The starting design was a 124-residue nanobody aimed at CutA, a bacterial divalent-cation tolerance protein. All structures and binding effects described here were predicted by computation, and none was measured.

Target sequence: MLVVLCTCPPDQANRIAKVLVEQRVAACVNVTPSVQSIYRWQNELQKEEEALLLIKTSEAVWPALEKTLQQLHPYEVPEIIALPVARAATSYQRWVEENLCTD

Starting nanobody: QVKLEESGGGSVQTGGSLRLTCAASGRTDSIKGMGWFRQAPGKEREFVSGIFLKNGYTGYADSVKGRFTISRDNAKNTVDLQMNSLKPEDTAIYYCAATTRPKAGFSVSNIDYWGQGTQVTVSS

This is the structural model for those sequences.
């Protein structure tokens, strides 16, 4: 099981989340509506408000998720980071697997 | 460099419509997003609408959703803002904006190029 972190413009978050779940490349997406992103651009610090998506998926579905997310995401270089889940409650892990595309 | 030129501003009564056009010229291959901001007297410049050039997805400020539509003509390097159901609160200078940043949304700090601005006035 994977948790995928993805940031996006706040007004894009619900659209992206809905499509990922509808296409069964994610079982669930949590939307954190406001995070502050601090980064360097042209040697100056920037501060930007973004939304954070917490995407639950599987190793098997990851290639389809990444492809779909790249197509949906408005940025050329979107932040898409997958973290392995060390442990999950058995019933939750089963529910996640049941709600993903089974190709 | 990139140059942005707005057109289509003017005066209209409440409930009316206006269409703004922004034409980009110069190093337009560097543009990753184009959009519109506005500034009312005594207010900060605020986001209105934007379009991401990678895949054409659009964003809107909550205050304009359902009334404004942004569109892009790839062949002409233009972006239009169709403004319907205009209200006195929409009165502002409207600025075309462009970002060259491959990983950024539409905030004032992310905009690398600004147009000169065009006045939109909505009377009661």
């Amino acid at each position: 099981m994977l948790v995928v972190l993805c940031t996006c413009p706040p007004d894009q978050a619900n659209r992206i989340a809905k499509v990922l779940v509808e296409q069964r490349v994610a079982a669930c997406v949590n939307v954190t509506p406001s995070v502050q992103s601090i980064y360097r651009w042209q040697n100056e610090l920037q501060k930007e408000e973004e939304a954070l998506l917490l995407i639950k998926t599987s190793e098997a579905v990851w290639p389809a998720l990444e492809k779909t997310l790249q197509q949906l995401h408005p940025y050329e270089v979107p932040e898409i980071i997958a973290l392995p889940v060390a442990r999950a409650a058995t019933s939750y892990q089963r529910w996640v697997e049941e709600n993903l595309c089974t190709d | 460099q990139v140059k942005l030129e707005e057109s289509g501003g003017g005066s209209v009564q409440t409930g009316g419509s206006l269409r703004l056009t922004c034409a980009a010229s110069g190093r337009t291959d560097s543009i990753k997003g184009m959009g519109w901001f506005r500034q009312a007297p005594g207010k900060e410049r605020e986001f209105v609408s934007g379009i991401f050039l990678k895949n054409g997805y659009t964003g809107y400020a909550d205050s304009v959703k359902g009334r404004f539509t942004i569109s892009r003509d790839n062949a002409k390097n233009t972006v239009d803002l169709q403004m319907n159901s205009l209200k006195p609160e929409d009165t502002a200078i409207y600025y075309c904006a462009a970002t060259t940043r491959p990983k950024a949304g539409f905030s004032v700090s992310n905009i690398d190029y600004w147009g000169q601005g065009t006045q939109v006035t909505v009377s009661s």

Numbering runs sequentially along each chain rather than following an antibody scheme. The nanobody's CDR2 lay against the target's Pro9, Gln12, Arg15 and the stretch from Gln70 to Glu76, with Phe52 resting on Pro9, Pro74 and Tyr75. CDR3 reached the target's strand residues Tyr39, Trp41, Gln46 and Glu48, as well as the loop from Tyr75 to Glu79. From CDR1, Lys32 formed a salt bridge with the target's Glu76. Each variant was built on the best design so far, called the parent.

## Variant 1: R101I

Our model estimated that R101I boosted binding. In CDR3, Arg101 had leaned on the target's Trp41 and hydrogen-bonded to Gln46, whereas Ile101 packed against both. A compact hydrophobic side chain plausibly suited the tryptophan ring. Nearby, the binder's Lys103 lost its salt bridge to Glu79 and its contact with Tyr75, settling against Tyr39. This variant became the parent.

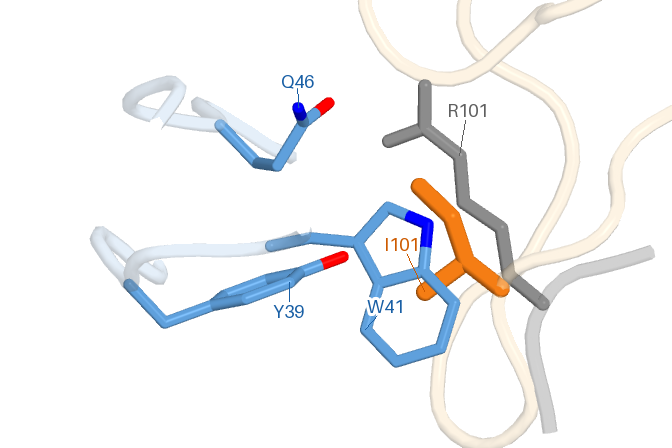
R101I beside Tyr39, Trp41 and Gln46, with the old side chain gray, the new one orange and target residues blue. Each close-up shows one of several predicted models, with close polar atoms joined by dashes; only those that persist from model to model count as bonds in the text.

## Variant 2: F52Y

The F52Y change was predicted to be neutral for binding. Tyr52, in CDR2, covered the target's Pro9, Pro74 and Tyr75 just as phenylalanine had. Aromatic rings sit well against prolines, and the added hydroxyl found no steady partner. The parent was retained.

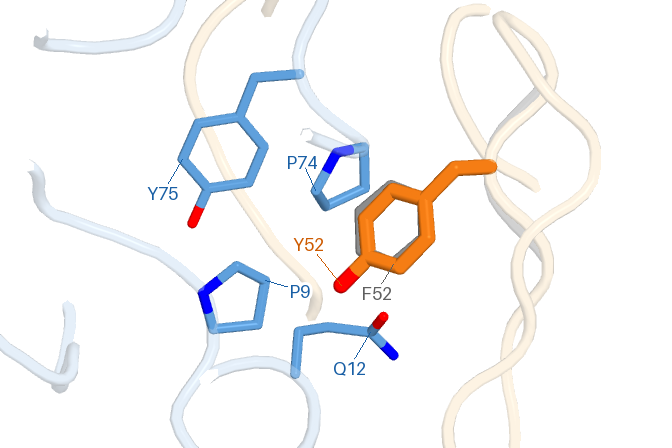
F52Y with the target's Pro9, Gln12, Pro74 and Tyr75.

## Variant 3: G33A and F52Y

Pairing G33A with F52Y brought no appreciable predicted change from the parent. Neither glycine nor alanine at CDR1 position 33 made lasting contact with the target. Tyr52 stayed on Pro74 and Tyr75, though it no longer packed against Pro9. Neither replacement was kept.

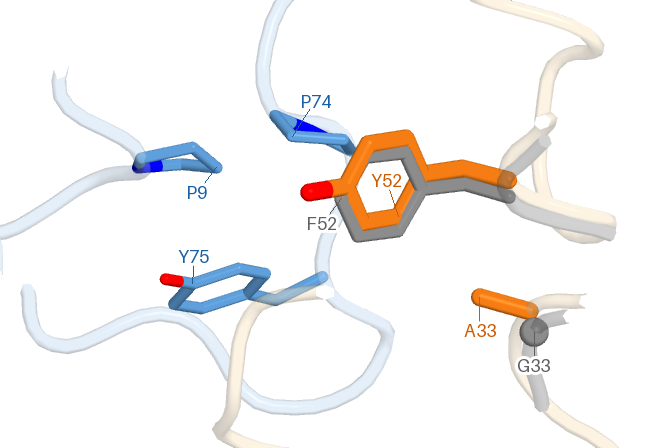
F52Y and G33A with the target's Pro9, Pro74 and Tyr75.

## Variant 4: F52R, I101N and N110Y

Predicted binding after F52R, I101N and N110Y was worse than the parent's. The variant could not be placed reliably on the target, so its contacts were unknown. It gave up the ring that covered Pro9, Pro74 and Tyr75, the hydrophobic group beside Trp41, and the amide that hydrogen-bonded to Glu48. Any of these losses could have mattered, and the parent stood.

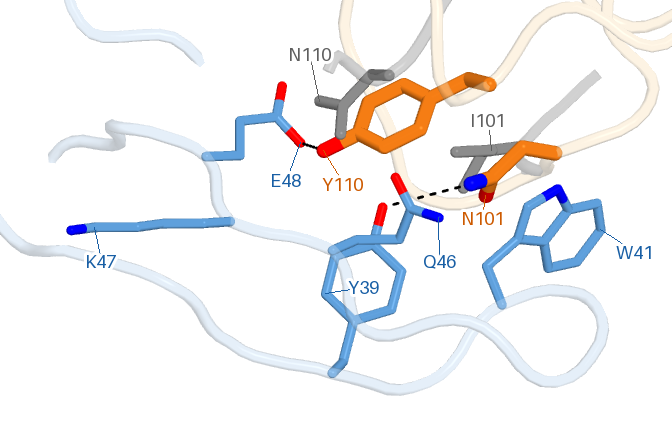
N110Y and I101N with the target's Tyr39, Trp41, Gln46, Lys47 and Glu48.

## Variant 5: F52R, S107D and N110E

For F52R, S107D and N110E together, the computed verdict was strongly unfavorable. No trustworthy binding arrangement emerged. Besides removing the ring at 52, the variant put carboxylates at CDR3 positions where Ser107 had grazed the target's Glu48 and Asn110 had hydrogen-bonded to it. Charge repulsion was a reasonable suspicion, though untested here. The variant was discarded.

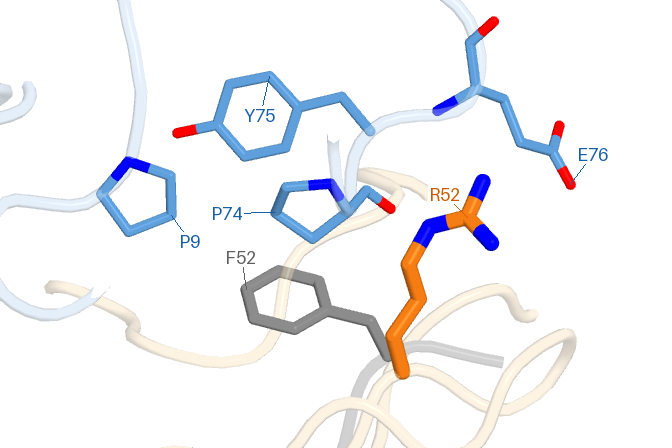
F52R laid onto the parent's pose, with the target's Pro9, Pro74, Tyr75 and Glu76.

## Variant 6: F52Y, I101K and A104P

The variant carrying F52Y, I101K and A104P was predicted to bind far more tightly than the parent. Tyr52 left the target's Tyr75, added packing with Asp11 and Gln12, and hydrogen-bonded to Asp11. Lys101 kept isoleucine's contacts with Trp41 and Gln46, as its long hydrocarbon stem allowed. Pro104 packed against Tyr75, which alanine had only brushed, and may have stiffened CDR3. The binder's Lys32 lost its salt bridge to Glu76.

Because F52Y alone had been neutral, the gain presumably required one or both CDR3 replacements. All three were carried forward.

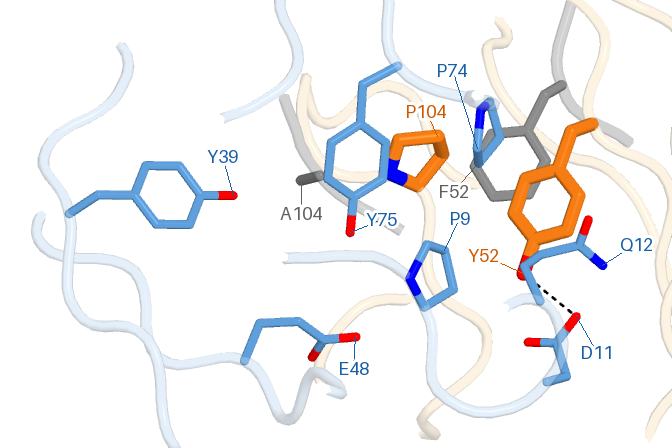
F52Y and A104P with the target's Pro9, Asp11, Gln12, Tyr39, Glu48, Pro74 and Tyr75.

## Variant 7: T100L, P102I and K103G

Our model estimated that T100L, P102I and K103G sharply diminished binding. Position 100 remained at the margin of the target's Trp41. Pro102 had packed against Tyr39 and Trp41, but isoleucine lay on Glu76 and Val77 instead. Gly103 could not reproduce lysine's salt bridge to Glu50 or its packing on Tyr39 and Tyr75. The binder shifted, and Tyr52 let go of Asp11 and Gln12, suggesting that this part of CDR3 helped position the whole interface. The parent stayed.

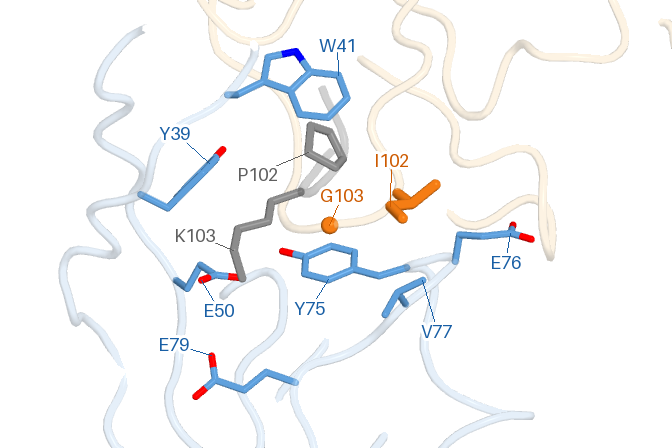
P102I and K103G with the target's Tyr39, Trp41, Glu50, Tyr75, Glu76 and Val77.

## Variant 8: N55I and G105S

The N55I and G105S changes were predicted to help binding. In CDR2, Asn55 had hydrogen-bonded to the target's backbone at Gln71 and His73, while Ile55 packed against Leu72, His73 and Pro74. Covering this partly nonpolar patch may have been worth more than hydrogen bonds that water could also supply. Ser105, like glycine, made only glancing contact, and the binder's Lys101 and Asn110 both engaged Glu48, by a salt bridge and a hydrogen bond respectively. The pair passed into the new parent, with their separate contributions unresolved.

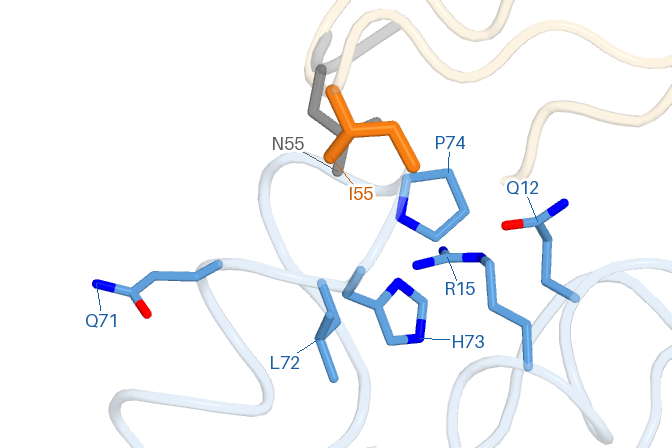
N55I with the target's Gln71, Leu72, His73 and Pro74.

## Variant 9: L53F, I111F and D112N

Combining L53F, I111F and D112N produced a large predicted regression from the parent. Positions 53 and 111 had no steady target contact before or after. Asn112 hydrogen-bonded to the target's Gln42, whereas aspartate had only skimmed Trp41. Across the interface, the binder's Tyr57 took over Pro9 and Asp11 from Tyr52. The direct contacts did not explain the loss, which may have come from altered loop shapes. The variant was dropped.

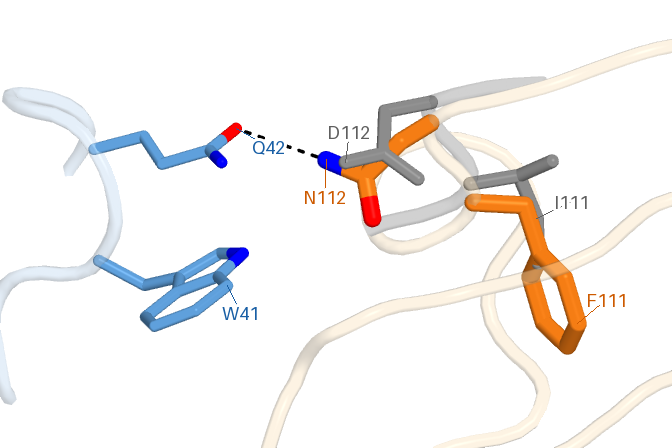
D112N and I111F with the target's Trp41 and Gln42, the old binder laid onto the new pose.

## Variant 10: G33A, L53F and S107L

Modelled binding after G33A, L53F and S107L was better than the parent's. Positions 33 and 53 still made no steady contact. Ser107 had also been free of the target, but leucine reached Pro10 and Glu49, whose ring and side-chain stem offered nonpolar surface. The binder's Lys101 lost a hydrogen bond to Gln46. The leucine's added packing was the most visible explanation, although indirect help from the other replacements remained possible. All three were kept.

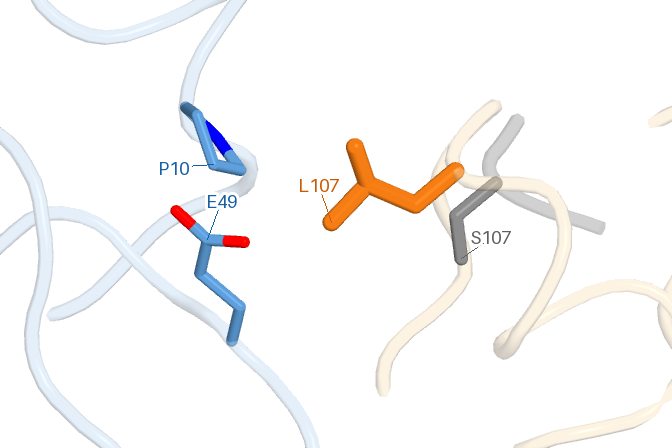
S107L with the target's Pro10 and Glu49.

## Variant 11: I55N and K101R

For I55N with K101R, the predicted verdict was strongly unfavorable. Asn55 exchanged isoleucine's packing for hydrogen bonds to the target's backbone at Leu72 and His73. Arg101 preserved the salt bridge to Glu48 but no longer packed against Trp41. Both positions thus lost nonpolar contact, which polar bonds apparently could not make up for. The parent was unchanged.

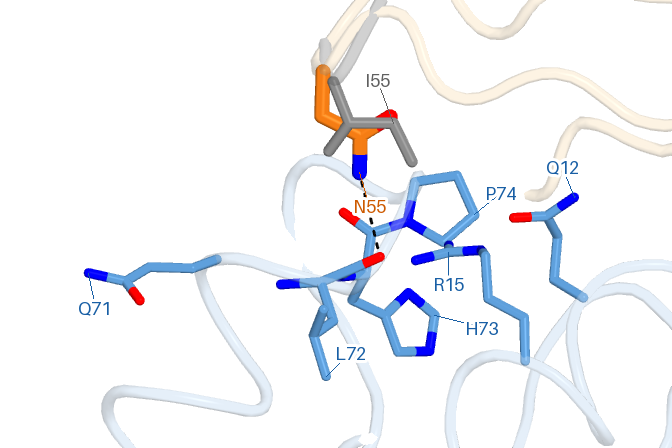
I55N with the target's Gln71, Leu72, His73 and Pro74.

## Variant 12: Y57Q and T100M

The Y57Q and T100M variant was predicted to bind less tightly than the parent. In CDR2, Tyr57 had spanned the target's Gln12 and Arg15, but the narrower glutamine reached only Arg15. Met100 was as peripheral to Trp41 as threonine had been, and the binder's Lys101 lost its salt bridge to Glu48. Either lost interaction could have contributed, and neither replacement was retained.

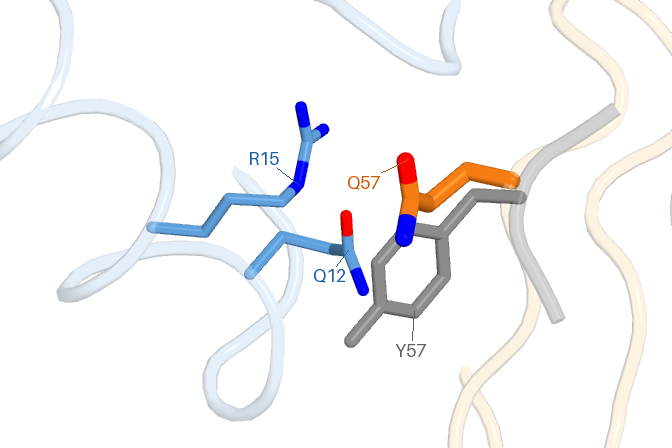
Y57Q with the target's Gln12 and Arg15.

## Variant 13: N110D

Our model estimated that N110D diminished binding. Asn110 had donated a hydrogen bond to the target's Glu48. Aspartate, nearly identical in shape, still touched Glu48 but lacked the donor and brought like charges together. As a lone replacement, it gave good evidence against an acid here. The parent kept its asparagine.

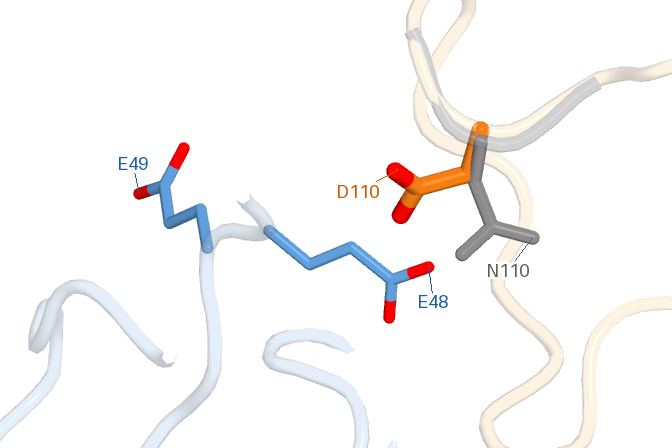
N110D with the target's Glu48 and Glu49.

## Variant 14: K32Y, K103H and D112E

The K32Y, K103H and D112E changes were predicted to hurt binding badly. Tyr32 merely packed against the target's Glu76, with which the parent's Lys32 had regained its salt bridge. His103 retained lysine's packing but lost the salt bridge to Glu50. It hydrogen-bonded to Glu48, while the binder's Lys101 and Asn110 lost their bonds to that residue. Glu112 made no steady contact. Removing positive charge from opposite an acidic surface was a likely cause, and the variant was set aside.

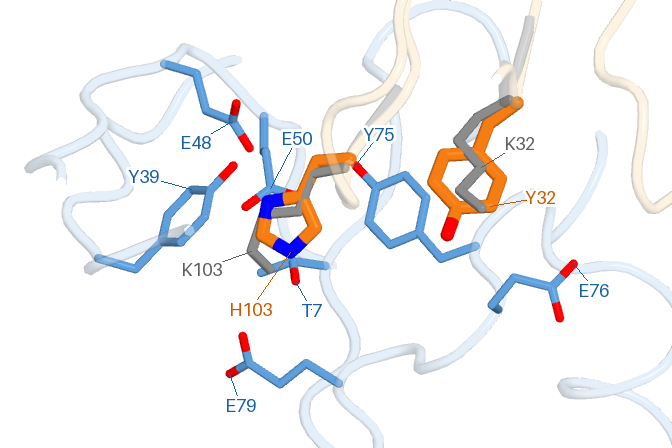
K103H and K32Y with the target's Tyr39, Glu48, Glu50, Tyr75 and Glu76.

## Variant 15: S109R

S109R brought essentially no predicted change from the parent. Ser109 had made no steady contact from CDR3, and arginine only brushed the target's Lys47. Extra positive charge seemed to offer little without an acidic partner. The replacement was not kept.

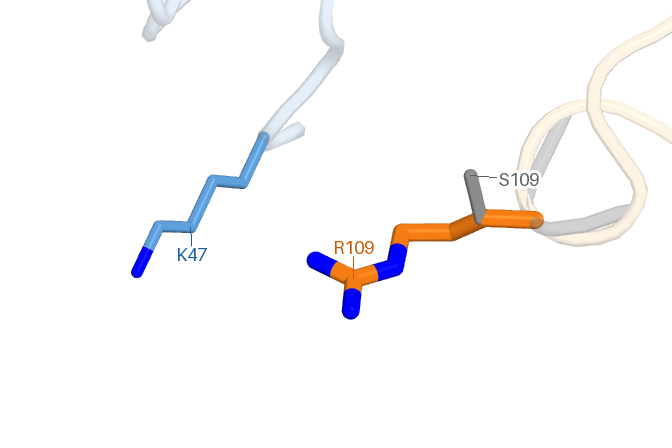
S109R with the target's Lys47.

## Variant 16: Y52R, I55N and P104G

Expected binding after Y52R, I55N and P104G was far worse than the parent's. Arg52 lay on the target's Pro74 and Tyr75, abandoning Pro9, Asp11 and Gln12. Asn55 returned to backbone hydrogen bonds and packed only on Pro74. Gly104 gave up proline's packing on Tyr75 and probably loosened CDR3. The binder shifted, with no single replacement identifiable as the cause, and the parent remained.

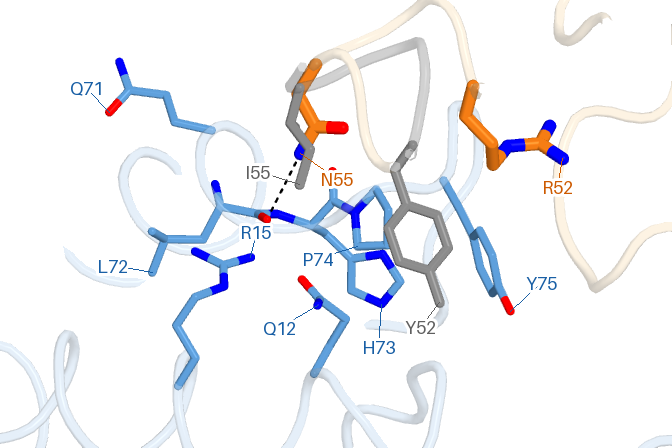
I55N and Y52R with the target's Gln12, Leu72, His73, Pro74 and Tyr75.

## Variant 17: K32Y, Y52R and I55N

For K32Y, Y52R and I55N, the computed verdict was strongly unfavorable. The complex could not be modelled with confidence. The replacements removed the side chains that had paired with the target's Glu76, bridged Pro9 and Asp11 to Pro74, and covered Leu72 and His73. Each had appeared in an earlier poor variant, though never alone. None was adopted.

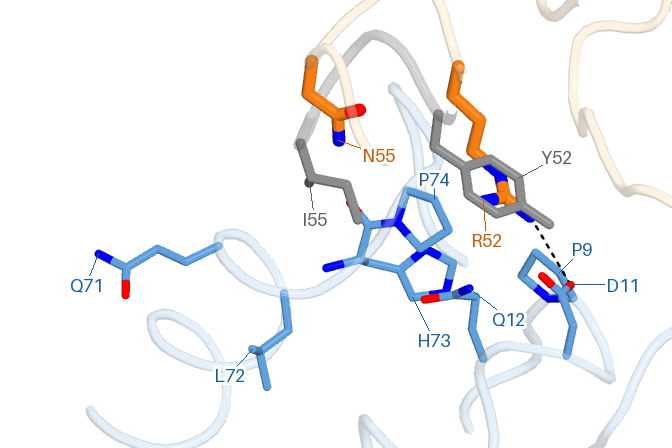
Y52R and I55N with the target's Pro9, Asp11, Gln12, Leu72, His73 and Pro74.

## The final design

Variant 10 was the best overall, with a confidently modelled interface and far better predicted binding than the start. It carried G33A, F52Y, L53F, N55I, R101K, A104P, G105S and S107L.

Final sequence: QVKLEESGGGSVQTGGSLRLTCAASGRTDSIKAMGWFRQAPGKEREFVSGIYFKIGYTGYADSVKGRFTISRDNAKNTVDLQMNSLKPEDTAIYYCAATTKPKPSFLVSNIDYWGQGTQVTVSS

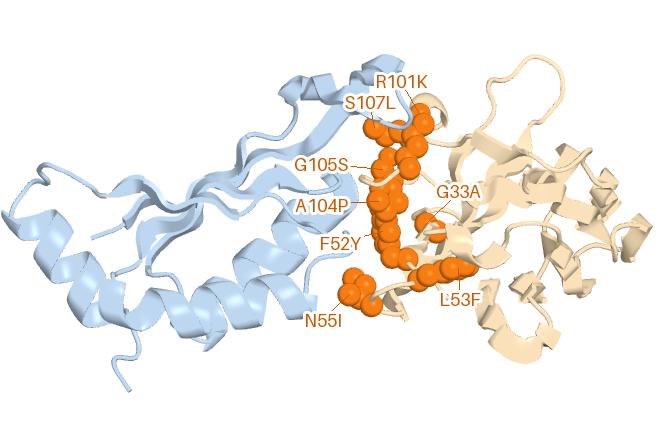
The final complex, with the target pale blue, the binder pale orange and side chains differing from the start as orange spheres.

In CDR2, the predictions favored an aromatic ring at 52 against the target's Pro9 and Pro74, with tyrosine able to reach Asp11. They also favored hydrophobic Ile55 over Leu72 to Pro74, and Tyr57 across Gln12 and Arg15. The binder's Lys54, never varied, hydrogen-bonded to the nearby target backbone.

In CDR3, the favored design set prolines at 102 and 104 against the target's aromatic Tyr39, Trp41 and Tyr75, and Leu107 against Pro10 and Glu49. Position 101 did best with a side chain whose hydrocarbon portion lay on Trp41. The target's Glu76, Glu48 and Glu50 were met by lysines at 32, 101 and 103, with Asn110 as a neutral donor to Glu48.

The clearest thing to avoid was an acid at 110. The predictions also disfavored variants with arginine at 52, a return to asparagine at 55, glycine at 103 or 104, or loss of the paired lysines, although those lessons came from combined replacements.